# Point mutations in a nanobody against FliW

The target was the flagellar assembly factor FliW from Actinomycetes.

Target sequence: MSHEVSHGDPADFTGSASALTLVEFAEPIAGFPNEQIYTLSTIDDAGAFFSLRAAASPELRFILTPPALFFPQYAPKLDETLLSTIGAPDESDVLLFAILTVQKSISDATANLRAPIALCRSTGRAVQVVLDDESLSFREAIDR

Starting nanobody, numbered sequentially along the chain: EVQLVESGGGLVQAGGSLRLSCVASGISIDSLFMAWYRQPPGNERDWVATIVVNVTKYADSVKGRFTVSRDNAKNTLYLQMNSLEPEDTATYYCWDFRGDIWGQGTLVTVSS

Predicted complex (target, then binder):
């Protein structure tokens, strides 16, 4: 019989406990060819940050943010091939996330605006898509 | 290895103030994506506040009363809690959510 989350063990709080969602990638994330099933959990109730963790290899984890949090003008066009790949009926069912990468300090933190993760909220299917807009950076600084 | 240690909890009367500290070791506090959570007795945990770079977010129940700040010289994250109410009674945790490191918590009890 499973135990209740114990006091003093924050790892059992799973980002908001109620927000754990299975996500199936149609193609593996670049650089991680052996992982296609992840869990997505919220870090805050304001929807600012998320944790994406590989189900079979829990040490593999990405921190995600909706790109508009740092880049309010970010509104890339998504094509029909992408929508079909994740089973989305239209763009309104697609959530975009930027992977946050941290180097030595917060001043080295960057968001991948060029290759966001697109998640269809109704199907739970996702893919990392490389956008055609060459003005978007793979490593856009978030501390300017 | 990164460790986070909370302190500053205790018993306080309603209307009072406390400042919680979360001291980081093994890494600089300015390289962390940080949050405060609390768990009231017998209840699920609640998000309190988040600070990342220039983004600060607060739960509606604490907005205007609680303030998060960093002191990089002391490698410490603070939660200043003002106008405390009995409903603020909880164990308070700091969380480095990039490294997935939690502190052990500090208990705050607000009496009426």

All structures and binding outcomes here were predicted by a computer model of the interface, not measured.

## R98M

Binder residue R98, in CDR3, lay against I63 and V102 of the target. Replacing it with methionine gave a predicted gain, and this variant became the reference.

M98 kept both contacts and added a backbone hydrogen bond to target R61, while binder F33 lost contact with target I63. Methionine probably suited the site because it offered a long, flexible side chain to two hydrophobic residues without placing a positive charge near the target's R61.

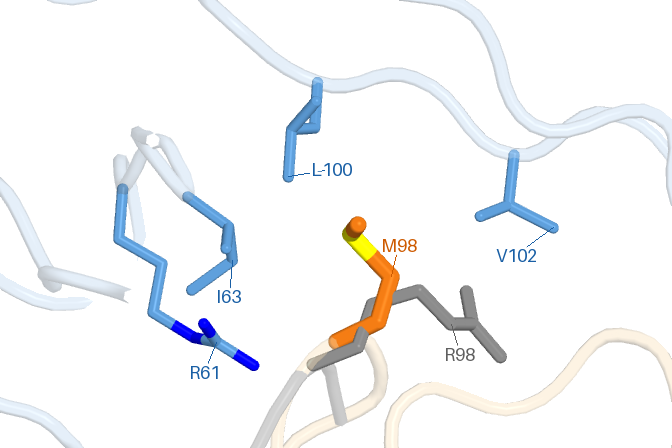
R98M beside target R61, I63, L100 and V102, with the old side chain in gray, the new one in orange and target residues in blue. Each close-up shows one of several predicted models, with close polar atoms joined by dashes; a bond that most other predictions lack is treated as absent in the text.

## S31R

In CDR1, S31 rested on target S105 and was mutated to arginine. The variant scored below the reference and was set aside.

R31 only grazed the target stretch from V102 to I106. The longer side chain apparently found no firm partner to make up for the close contact that serine had made.

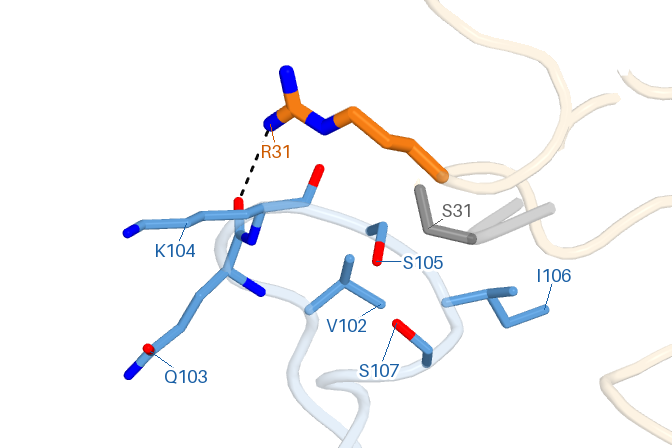
S31R with the target segment from V102 to S107.

## F97V

Valine replaced F97, a CDR3 residue that contacted target I43, F49 and I63 and formed a backbone hydrogen bond to target R61. The modelled interface deteriorated, so phenylalanine was retained.

V97 preserved the hydrogen bond and the I63 contact but no longer reached I43 or F49. Binder F33 exchanged target V102 and A109 for F49 and I63, and binder V55 lost target L69. The smaller side chain may have left a gap that F33 filled at the expense of its own contacts.

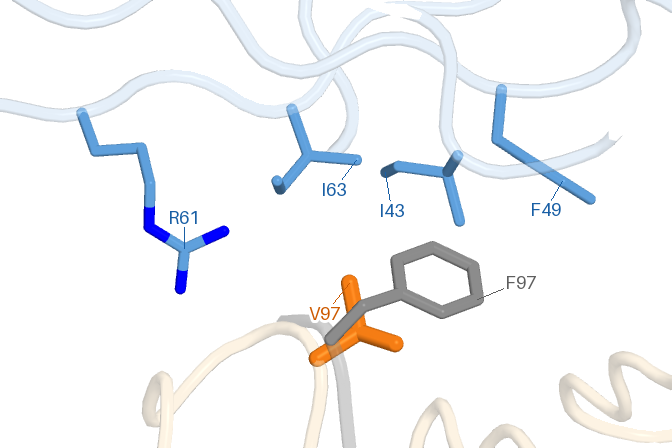
F97V among target I43, F49, R61 and I63.

## F33I

F33 of CDR1, which sat against target L100, V102, A109 and I142, was changed to isoleucine. The result was a large predicted loss, and the reference stood.

The variant could not be placed reliably on the target, leaving its contacts unknown. Hydrophobicity alone seems to have been insufficient, perhaps because a short, branched side chain cannot cover the same surface as a flat ring.

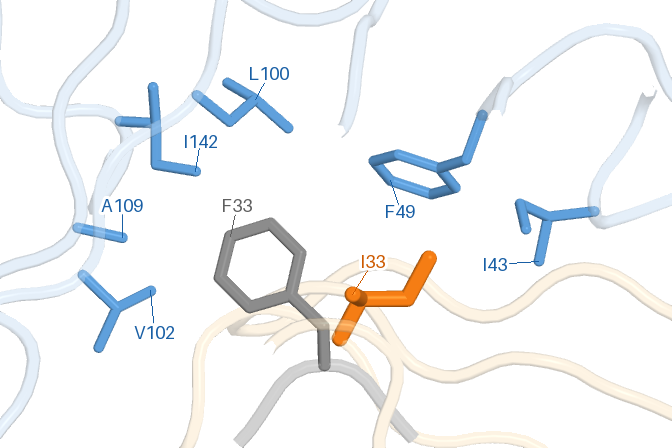
F33I laid onto the reference pose, near target L100, V102, A109 and I142.

## F33Y

The same binder phenylalanine, in its patch of target L100, V102, A109 and I142, was next mutated to tyrosine. This variant scored far below the reference and was discarded.

No dependable binding arrangement emerged. Tyrosine keeps the ring but adds a hydroxyl, which is costly to bury without a hydrogen-bond partner. Together with F33I, this suggested that the patch favored both the shape and the nonpolar character of phenylalanine.

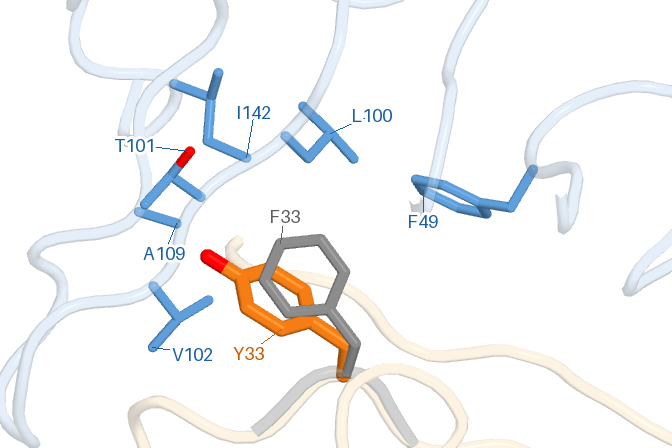
F33Y superimposed on the reference pose, with target F49, L100, T101, V102, A109 and I142.

## M98D

Binder M98 touched target I63 and V102 and made a backbone hydrogen bond to target R61. With aspartate in its place, the design underperformed severely in silico, and methionine stayed.

The position of the nanobody was too uncertain to assign contacts. Although an acid might seem a natural partner for R61, the methionine side chain had lain on hydrophobic residues, where a carboxylate would probably shed water with little compensation.

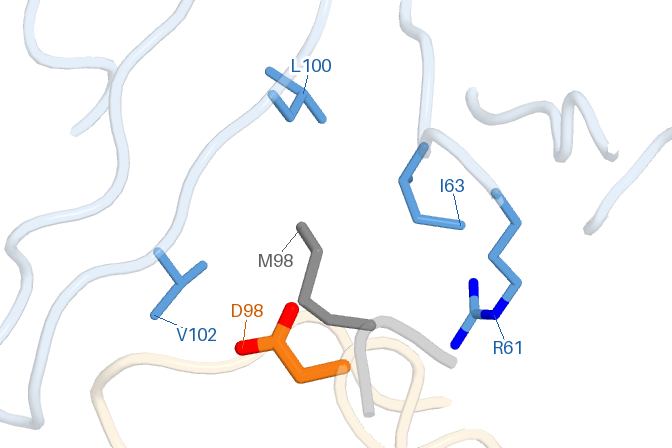
M98D laid onto the reference pose, beside target R61, I63, L100 and V102.

## M98E

Glutamate, one methylene longer than aspartate, was then substituted for binder M98 next to target R61, I63 and V102. The predicted loss was large, and the reference was unchanged.

Again there was no trustworthy model of the complex. Since both acids fared badly and methionine had outscored arginine, the simplest inference was that this site preferred an uncharged, hydrophobic side chain.

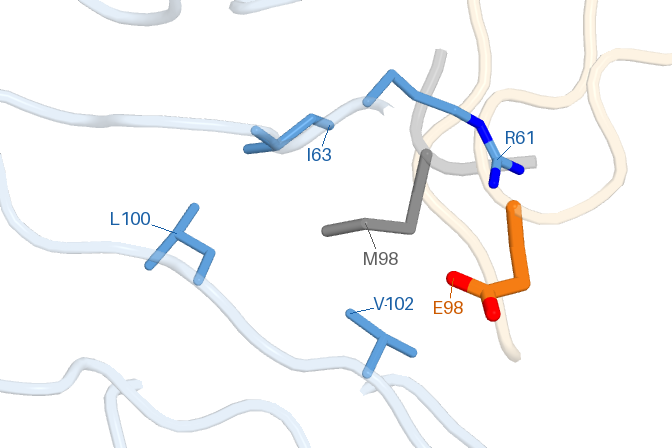
M98E with target R61, I63, L100 and V102.

## G99N

G99 in CDR3, which only brushed target R61, was mutated to asparagine. The modelled interface improved, and the variant carrying R98M and G99N became the reference.

N99 made the same marginal contact with R61, so the contacts did not explain the gain. One possibility is that replacing a flexible glycine steadied the loop between binder M98 and D100.

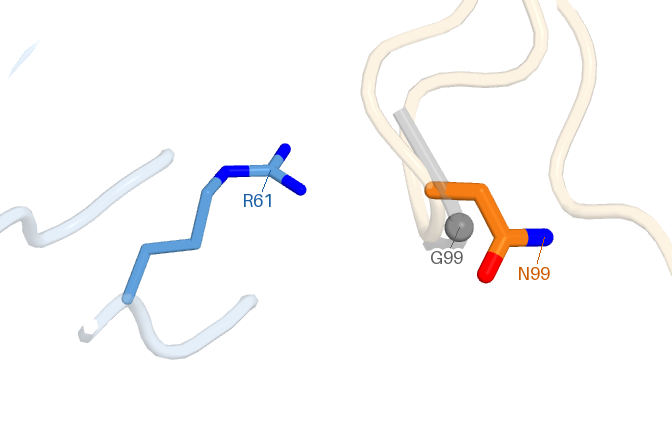
G99N next to target R61.

## N54T

Threonine was introduced at N54, a CDR2 residue that leaned on target R144. The mutation was expected to hurt binding and was not kept.

T54 had no persistent contact with the target. Threonine is shorter than asparagine and branches close to the backbone, so it may have been unable to reach the C-terminal end of the target chain.

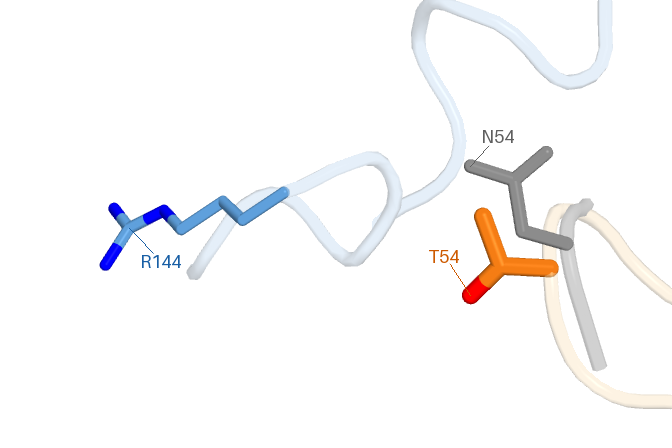
N54T near target R144.

## S31N

In the current reference, binder S31 formed a hydrogen bond to the backbone of target K104. The asparagine variant underperformed in silico, and serine remained.

N31 lay against target S107 without that hydrogen bond, while binder M98 picked up a contact with target L100. As with S31R, a larger residue had displaced a close interaction, suggesting that the small serine fitted this part of the target better.

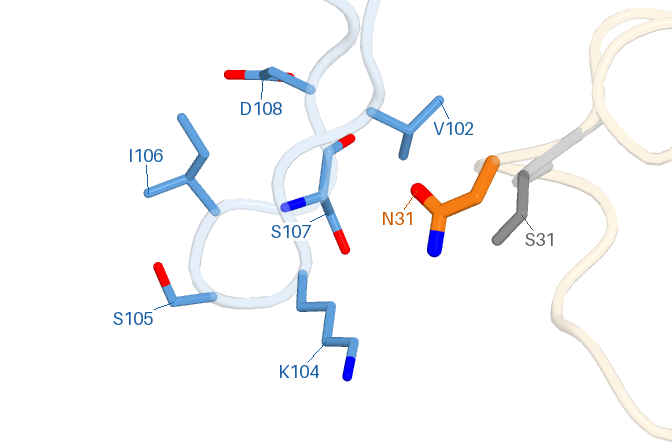
S31N alongside target V102 and K104 to D108.

## D30F

D30 of CDR1, in only glancing contact with target I106, was replaced by phenylalanine. The modelled interface deteriorated sharply, and the mutation was dropped.

The ring engaged I106 no more closely than aspartate had. Instead the nanobody shifted, with binder L32 meeting target A109 and binder F97 losing target F49. An exposed hydrophobic ring and a less favorable seating may both have contributed, although these contact changes did not clearly account for so large a loss.

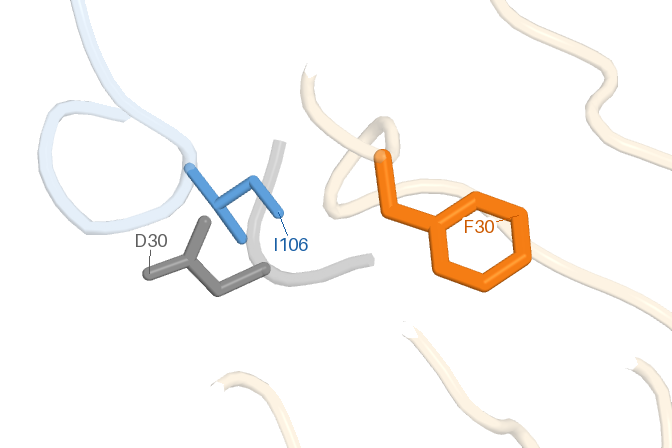
D30F near target I106, with the previous binder laid onto the new pose.

## F97M

Binder F97, which spanned target I43, F49 and I63 and made a backbone hydrogen bond to target R61, was mutated to methionine. A large predicted loss followed, leaving the reference in place.

The variant had no reliably predicted orientation on the target. Both valine and methionine had now fallen short here, which implied that the broad, rigid ring mattered beyond its hydrophobicity.

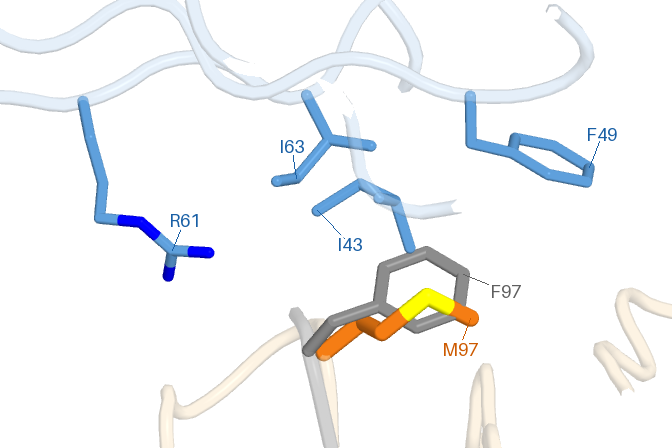
F97M superimposed on the reference pose, among target I43, F49, R61 and I63.

## D100Y

In CDR3, D100 formed a salt bridge with target R53 and also touched target R61. Changing it to tyrosine produced a variant that scored far below the reference and was rejected.

The complex was too uncertain to reveal new contacts. The likeliest cause was removal of a negative charge beside two arginines, though the bulk of tyrosine could also have interfered.

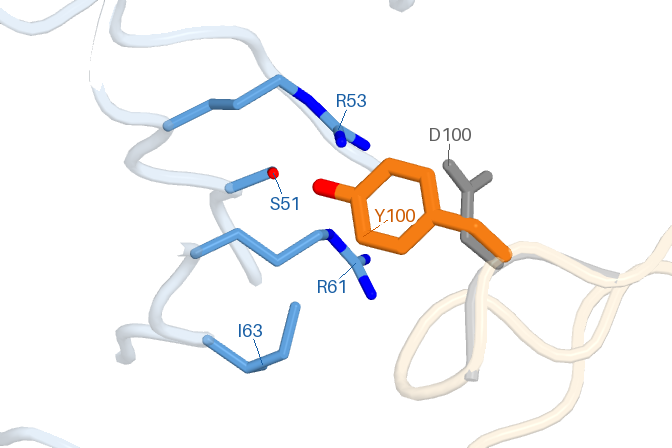
D100Y laid onto the reference pose, with target S51, R53, R61 and I63.

## V55W

V55 of CDR2 contacted the helical target residues L69 and F70 and was mutated to tryptophan. This change was expected to hurt binding greatly, so valine was kept.

W55 retained both contacts and extended to target A48 and F49, but binder V53 lost target I142. Touching more residues was therefore no guarantee of a gain. The bulky indole may have disturbed the fit of the rest of CDR2.

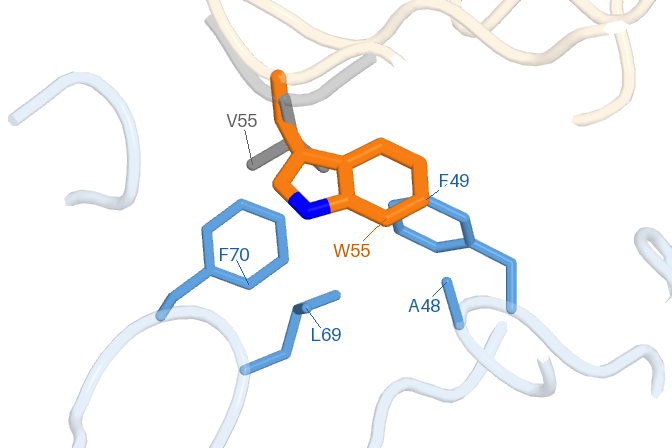
V55W against target A48, F49, L69 and F70.

## I29Q

I29 in CDR1 had no lasting contact with the target and was changed to glutamine. The variant outperformed the reference in silico and replaced it.

Q29 lay against target K104, and the nanobody shifted. Binder L32 gained target S107 and D108, and binder V53 also reached D108, while binder K57 lost target A46 and binder F97 lost target F49. A polar amide plausibly suited the lysine's surroundings better than isoleucine, although the benefit could equally have come from the repositioning.

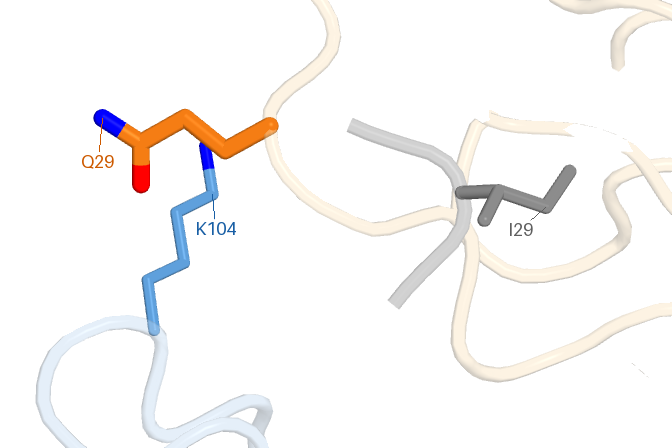
I29Q beside target K104, with the previous binder laid onto the new pose.

## R98M, G99N and I29Q together

The best design carried these three mutations. It scored far above the starting nanobody, and its interface was predicted with confidence.

Final sequence: EVQLVESGGGLVQAGGSLRLSCVASGISQDSLFMAWYRQPPGNERDWVATIVVNVTKYADSVKGRFTVSRDNAKNTLYLQMNSLEPEDTATYYCWDFMNDIWGQGTLVTVSS

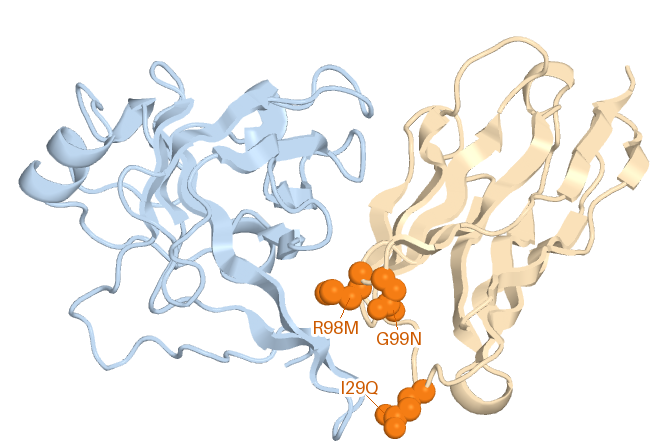
The final complex, with FliW in pale blue, the nanobody in pale orange and the side chains of Q29, M98 and N99 as orange spheres.

The predictions favored a hydrophobic center, with phenylalanines at binder positions 33 and 97 and methionine at 98 together covering target I43, I63, L100, V102 and A109. Beside it, they favored aspartate at 100, paired with target R53. Around this center, the preferred binder residues were a compact valine at 55 against target F70, a small serine at 31, and polar amides at 29, 54 and 99. In the final model, binder N54 and D30 formed hydrogen bonds to target D143 and S107, respectively. Binder Y37, W47, T50, V52 and W95 engaged the target loop from I43 to F49, but their tolerance of mutation was not tested.

The predictions weighed most heavily against isoleucine or tyrosine at binder position 33, methionine at 97, an acid at 98, and bulky aromatic residues at 30, 55 or 100. Valine at 97, threonine at 54 and larger side chains at 31 were also disfavored, though less severely.